Student: The target is Late embryogenesis abundant protein 49 from Arabidopsis thaliana.

Target sequence: MGSSKDSASVTNISVEEHFSVSQSSPGGQFVGPTEEISTAAEALIGRSTTLTEALKAASMNVGHKPVETTDVAAIKEVETRAIGGDIESEGGVTAVASKAVARNQKIGKDNEKTNLGDVIAEIDVKVTRDREVTSEDAEAVIRAELNHSPFNNIIPGGVAESVAAAYKLNHDPSSL

Starting minibinder: NSEEELESLIQIFRIQIVQFIEAIRKLAEAKSPEEREELIEEIYGLIRMLARILKMIEREARKQ

A model of the two together, with the target as the first chain:
Amino acid sequence: MGSSKDSASVTNISVEEHFSVSQSSPGGQFVGPTEEISTAAEALIGRSTTLTEALKAASMNVGHKPVETTDVAAIKEVETRAIGGDIESEGGVTAVASKAVARNQKIGKDNEKTNLGDVIAEIDVKVTRDREVTSEDAEAVIRAELNHSPFNNIIPGGVAESVAAAYKLNHDPSSL
Amino acid sequence: NSEEELESLIQIFRIQIVQFIEAIRKLAEAKSPEEREELIEEIYGLIRMLARILKMIEREARKQ
């Protein structure tokens, strides 16, 4: 009666529980609720997830696909928010993305096109500022993708979904 | 530096785990055989990606 669903949720929090360093159980009793252990795992790293980490996660998911105008819109929103300023004159990752989309329109074979992952790799060279993901960031990136989607949906595994996932980790780590 | 790279890879891994859990939840809610097949393919892809990120973590951890 639903026992298979319990198996699916084991990978969420239990992995972190087994690898957490615990100092506070003097009687050998069961360590507290999963929420406390998930919070302890975040504390070991010492910071929340960032905008550029969300971009890199999206690259892992959909980076093999040719970069498109929807991706440019999402990247622009992320980069603008990470830098906290106007990116149009700097040429950052957004500019690389825009040029790649324009070039791809002239290329017939997908395997010769510039992929999203190639563009996002430029983060390490061109983006020097970063910050933790907020709900406002997630909302803005989702809107950017929706406004450029012909079906009014977001890209599965894409930039918006990855930013939303990062926000969930920053504000409700127990929901893992 | 190498420690910051390792921490970032771990954070990327955690983000991917959220997406994996969301894909499983969508699969449980799916209404059609076609939707289920698509979600199963997505989940296979996420598992391969988690394995790839774990290899990157292992390589980076060995530099410490």

All structures and effects on binding discussed here are computed predictions, not measurements.

What happens with Ile17Ala, in the binder's first helix, where the isoleucine has no steady contact with the target?

Tutor: Predicted affinity is about the same, so the starting design remains the running best. Ala17 touches target Leu176 while binder Ile21 lets go of it, which may be an even trade.

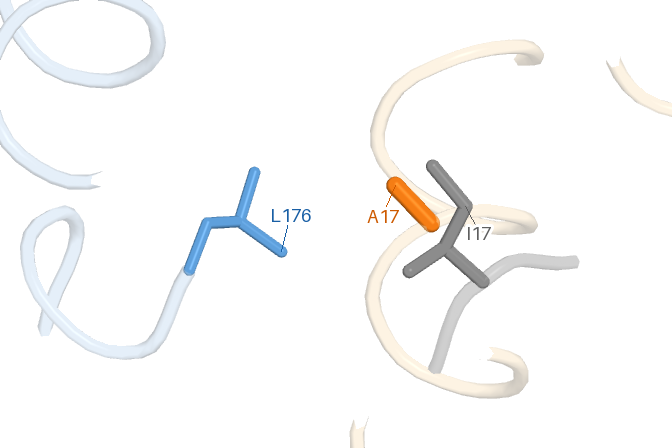
Ile17Ala beside target Leu176, with the old side chain gray, the new one orange and the target blue. Dashes in these pictures mark polar contacts in a single prediction; some don't hold up in repeat predictions, and the text doesn't count them.

Student: Binder Gln11 lies against target Ile45, Thr49 and Glu53 and hydrogen-bonds to the backbone of Arg47, in a loop. What does Gln11Arg do?

Tutor: It is predicted to weaken binding greatly. The arginine forms a salt bridge with target Glu53, but the backbone hydrogen bond goes, the pose shifts, and the new positive charge sits near target Arg47. Repulsion and the lost bond probably outweigh the bridge.

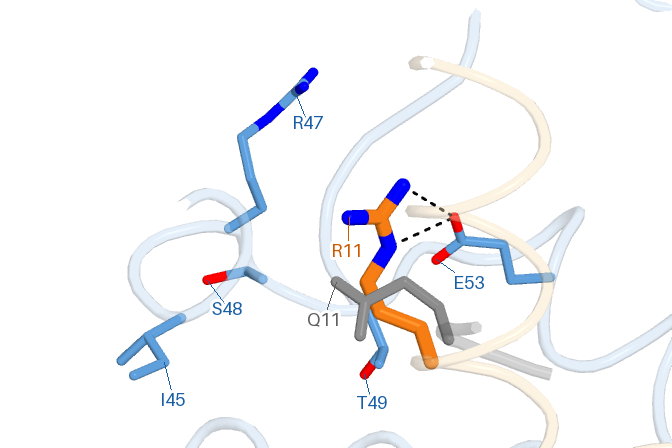
Gln11Arg with target Ile45, Arg47, Ser48, Thr49 and Glu53.

Student: And Ile12Gln? The isoleucine rests on Glu53, Lys56 and Ala57 of a target helix.

Tutor: That mutant underperforms in silico. Gln12 keeps target Lys56 and Ala57 but loses Glu53, and the binder shifts. An alanine and the carbon stems of charged residues offer a fairly nonpolar surface, which likely suits an amide poorly.

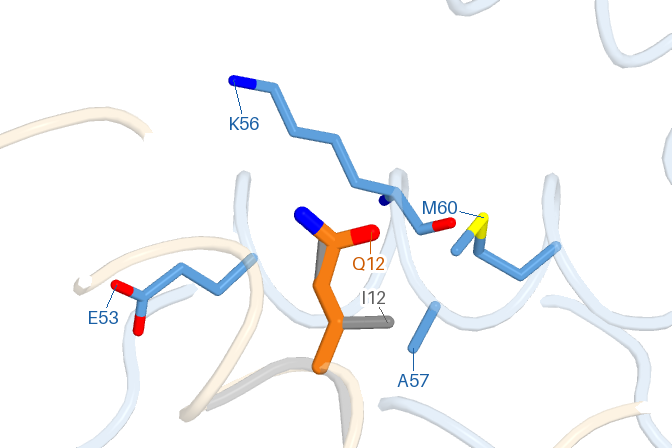
Ile12Gln with target Glu53, Lys56, Ala57 and Met60, the old binder laid onto the new pose.

Student: Binder Gln19 hydrogen-bonds to target Asn61 and Ser162. How does Gln19Leu fare?

Tutor: Predicted affinity is higher, and this becomes the running best. Leucine gives up those bonds and, in a shifted pose, settles against target Glu161 and Ala165. Interface hydrogen bonds must repay the cost of shedding water, so nonpolar contact may be the better bargain here.

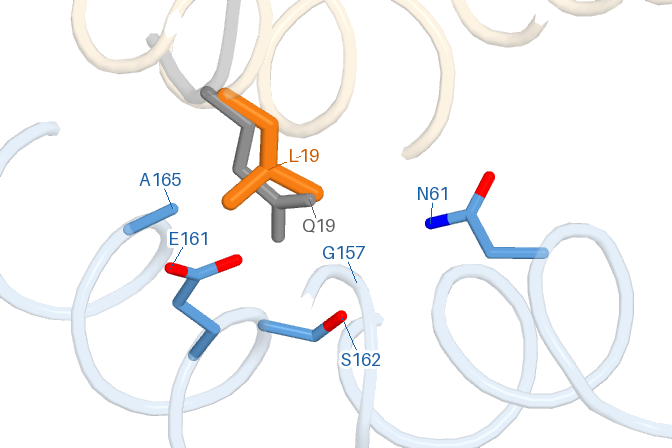
Gln19Leu among target Asn61, Glu161, Ser162 and Ala165.

Student: With Leu19 in place, what about Glu22Asp, which shortens a side chain salt-bridged to target Lys168?

Tutor: The calculation finds little difference, and Glu22 stays. Aspartate makes the same bridge, suggesting that the flexible lysine can meet either length.

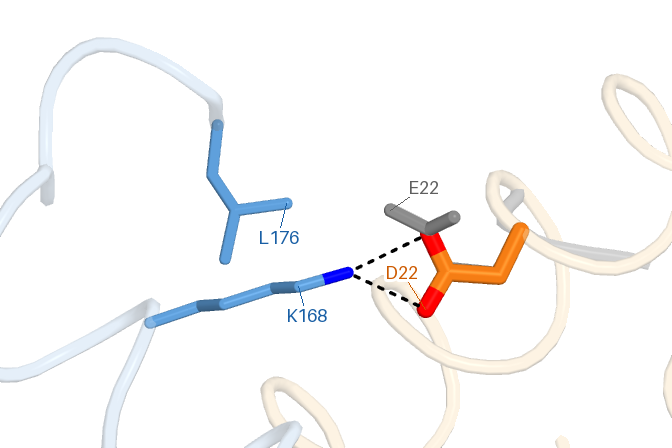
Glu22Asp near target Lys168 and Leu176.

Student: Glu58, in the binder's second helix, has no steady target partner. What comes of Glu58Asn?

Tutor: It is computed to be roughly neutral and is not kept. Asn58 reaches target Pro33, but that contact apparently adds little.

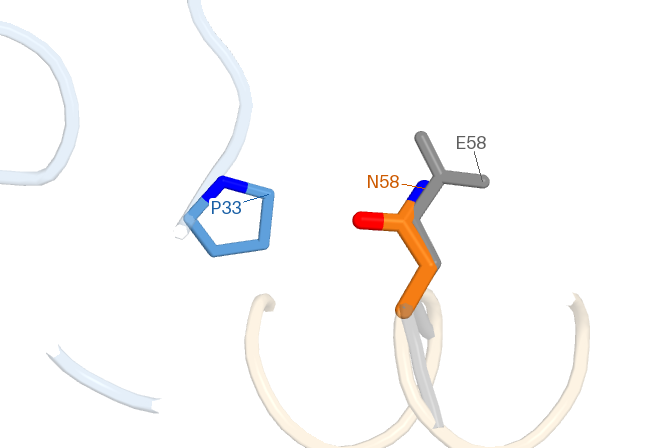
Glu58Asn beside target Pro33, with the old binder superimposed on the new pose.

Student: Binder Val18 sits against target Ala165 and Leu169. How does Val18Ser compare?

Tutor: Predicted binding hardly changes, so valine stays. The pose moves, and serine touches target Phe19 and Leu169. The rearrangement may compensate for the loss of nonpolar surface.

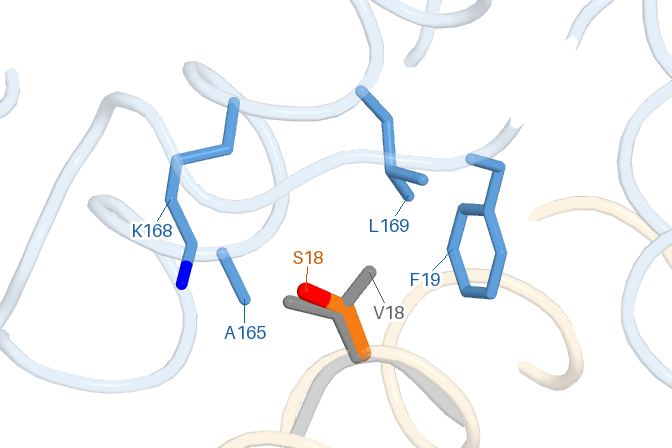
Val18Ser with target Phe19, Ala165, Lys168 and Leu169, the old binder overlaid on the new pose.

Student: In the running best, binder Arg14 contacts target Ile45 and Leu169. What does Arg14Tyr give?

Tutor: About a tie in silico, and it is not carried forward. Tyrosine meets target Ile37, Ala41 and Leu169 in a shifted pose, while binder Ile15 loses target Glu53 and Ala54. The gains and losses plausibly cancel.

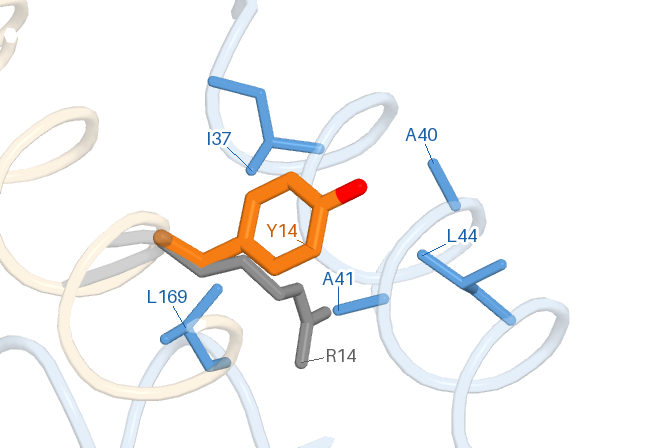
Arg14Tyr with target Ile37, Ala41, Leu44 and Leu169, the old binder laid onto the new pose.

Student: What about Ile53Phe, where the binder's second helix leans on target Met60?

Tutor: The substitution is disfavored by the calculation. Phenylalanine still touches Met60, and the contacts do not clearly explain the decline. The bulkier ring may simply fit less comfortably.

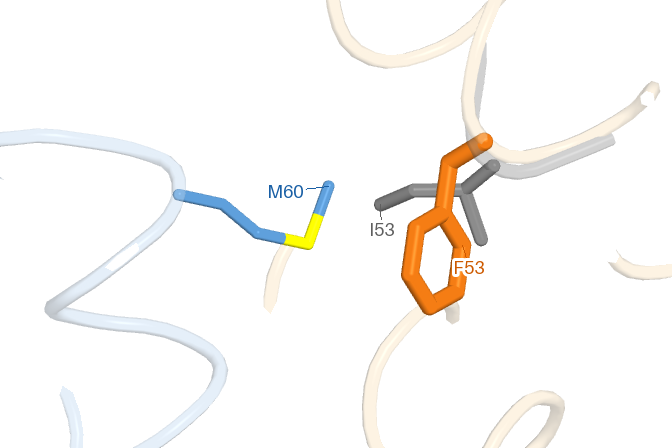
Ile53Phe against target Met60.

Student: Binder Glu42, also in the second helix, lies near the like-charged target Glu161. How does Glu42Tyr do?

Tutor: It slightly outperforms the running best in silico and takes its place. Tyrosine lies against Pro156 and Gly157 in a target loop, hydrogen-bonding to the Gly157 backbone and to Glu161. Relief of repulsion and the new contacts could each help, and this mutant cannot separate them.

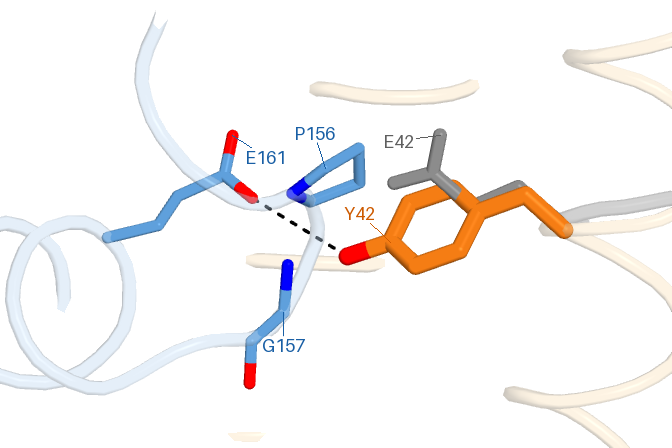
Glu42Tyr with target Pro156, Gly157 and Glu161.

Student: The binder now carries Leu19 and Tyr42, and its Ile10 touches target Leu44. What follows from Ile10Tyr?

Tutor: Predicted affinity stays level, so Ile10 remains. The ring spreads over target Ile37, Ala40, Ala41 and Leu44, and the tyrosine hydrogen-bonds to the Ile37 backbone. Meanwhile binder Ser8 loses its hold on target Glu53, perhaps offsetting the broader contact.

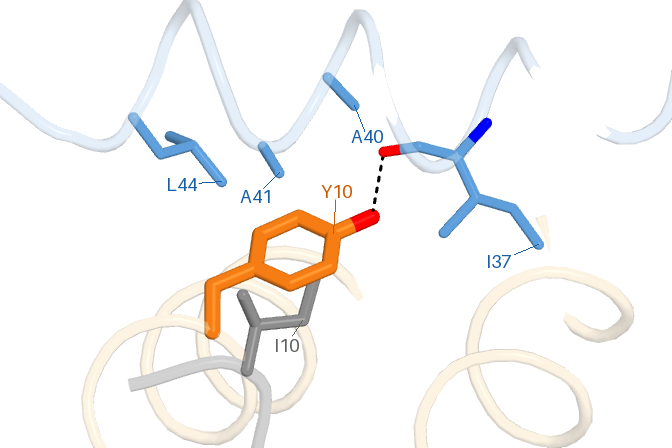
Ile10Tyr alongside target Ile37, Ala40, Ala41 and Leu44.

Student: And Ser8Tyr? That serine touches target Glu53 and hydrogen-bonds to it.

Tutor: This one is computed to be unfavorable. Tyrosine contacts target Glu53 and Lys56 but lacks the hydrogen bond, and binder Ile15 parts from target Ser162. A hydroxyl at the far end of a ring probably cannot stand in for one close to the backbone.

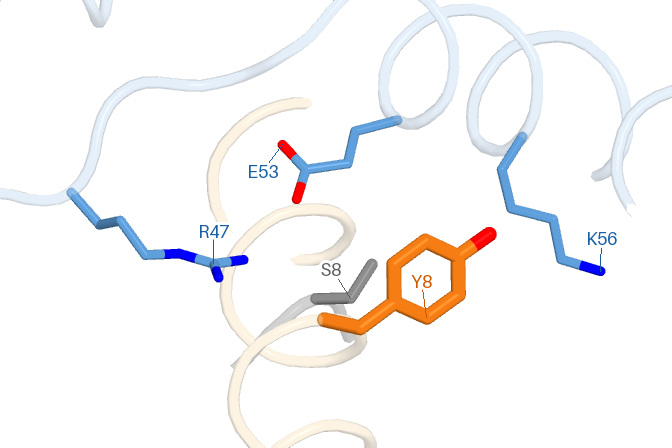
Ser8Tyr with target Arg47, Glu53 and Lys56.

Student: Binder Ile12 still rests on target Glu53, Lys56 and Ala57. What does Ile12Val do?

Tutor: The calculation shows no real preference, and isoleucine stays. Valine keeps the same partners. Taken with the glutamine result, this suggests that nonpolar character matters more here than exact size.

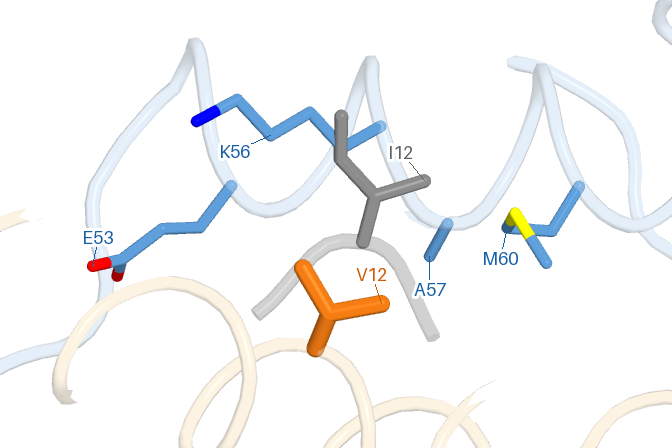
Ile12Val with target Glu53, Lys56, Ala57 and Met60.

Student: Met49, in the binder's second helix, lies against target Met60. How does Met49Ser turn out?

Tutor: It is predicted to strengthen binding slightly and becomes the running best. Serine still touches target Met60 and adds a hydrogen bond to its backbone. That bond may account for the gain, along with having a less flexible side chain to immobilize.

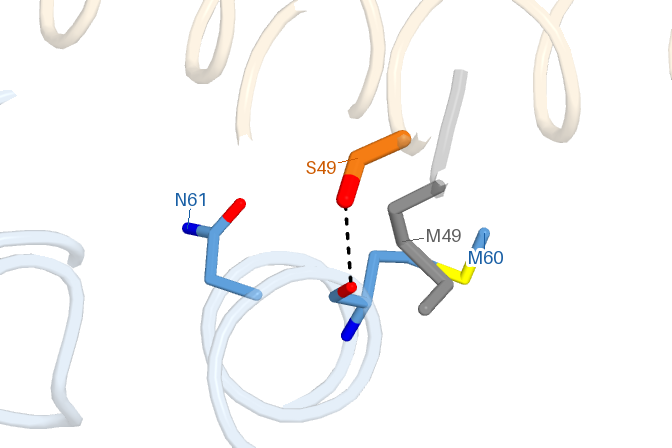
Met49Ser beside target Met60 and Asn61.

Student: With Ser49 included, binder Gln11 hydrogen-bonds to the backbone of target Arg47 and Ser48 and touches Thr49 and Glu53. What about Gln11Leu?

Tutor: Predicted affinity is lower. Leucine contacts target Leu44, Arg47 and Glu53, but its side chain cannot hydrogen-bond. Arginine also loses the link to the loop backbone, so glutamine's neutral amide seems particularly suited to this spot.

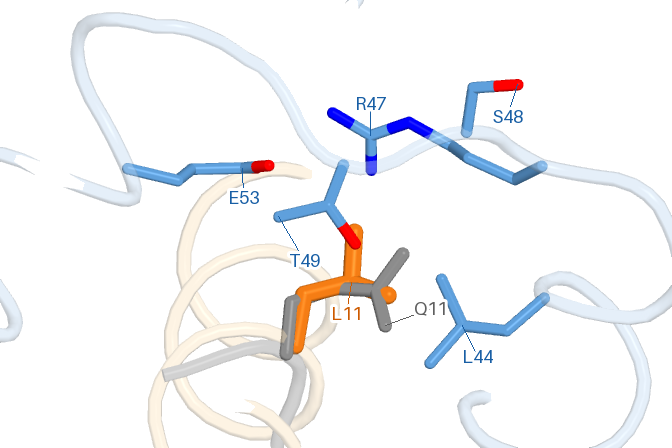
Gln11Leu among target Leu44, Arg47, Ser48, Thr49 and Glu53.

Student: Binder Ile21 meets Leu176 at the end of the target chain. What is the effect of Ile21Tyr?

Tutor: Modelled binding is much the same, and the substitution is left out. Tyrosine only grazes that leucine, which suggests the contact contributes little.

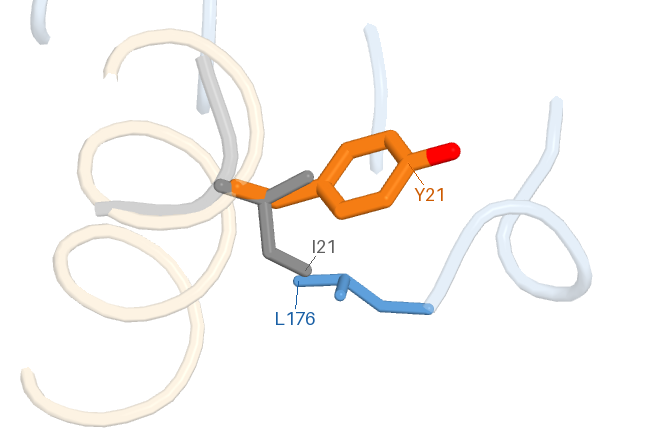
Ile21Tyr near target Leu176.

Student: And Val18Leu, where the valine now touches target Ala165, Leu169 and Leu176?

Tutor: It is about even in silico, so the running best stands. Leucine keeps those neighbors and adds target Lys168, while binder Ser49 loses its hydrogen bond to the target backbone. Since serine is also tolerated at position 18, the site appears permissive.

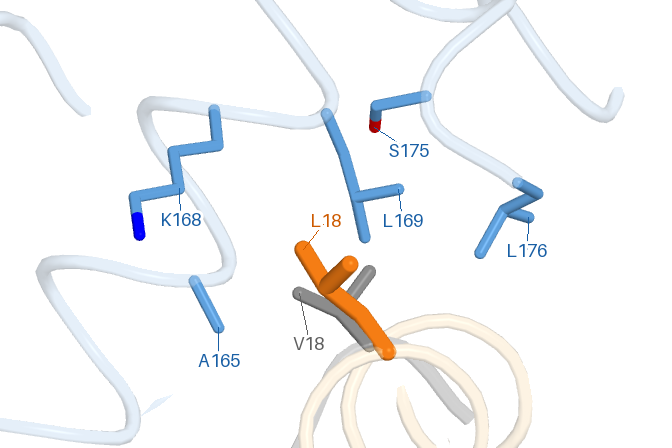
Val18Leu with target Ala165, Lys168, Leu169 and Leu176.

Student: Which design is best overall?

Tutor: The one carrying Gln19Leu, Glu42Tyr and Met49Ser. Its predicted affinity is far higher than the starting design's, and its interface is modelled with confidence.

Final sequence: NSEEELESLIQIFRIQIVLFIEAIRKLAEAKSPEEREELIEYIYGLIRSLARILKMIEREARKQ

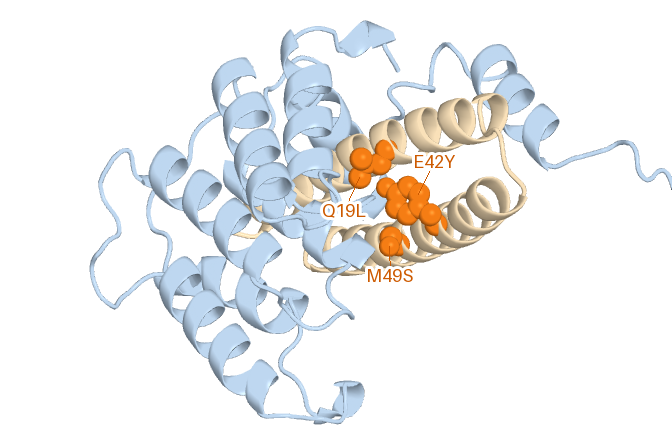
The whole final complex, with the target pale blue, the binder pale orange and the side chains that differ from the start as orange spheres.

Student: What does this target want from a binder?

Tutor: Along the binder's first helix, the predictions favor a nonpolar middle with polar flanks. The middle has isoleucine or valine at 12 against target Ala57, and leucine at 19 against target Glu161 and Ala165. Between them, binder Ile15 spans target Ala57 and Ala166, though no substitution tests it. On one flank, glutamine at 11 bonds to the target loop backbone and a small serine at 8 bonds to target Glu53. On the other, either acidic residue at 22 pairs with target Lys168.

On the second helix, the predictions modestly favor tyrosine at 42, against target Pro156 and Gly157, and serine at 49, bonded to the backbone of target Met60. Binder Arg52, Ile53 and Met56 also gather around that methionine.

The substitutions tried at binder positions 10, 14, 17, 18, 21 and 58 make little computed difference, even when they add contacts. The predictions favor avoiding arginine or leucine at 11, glutamine at 12, tyrosine at 8, phenylalanine at 53 and, more tentatively, a negative charge at 42 beside target Glu161.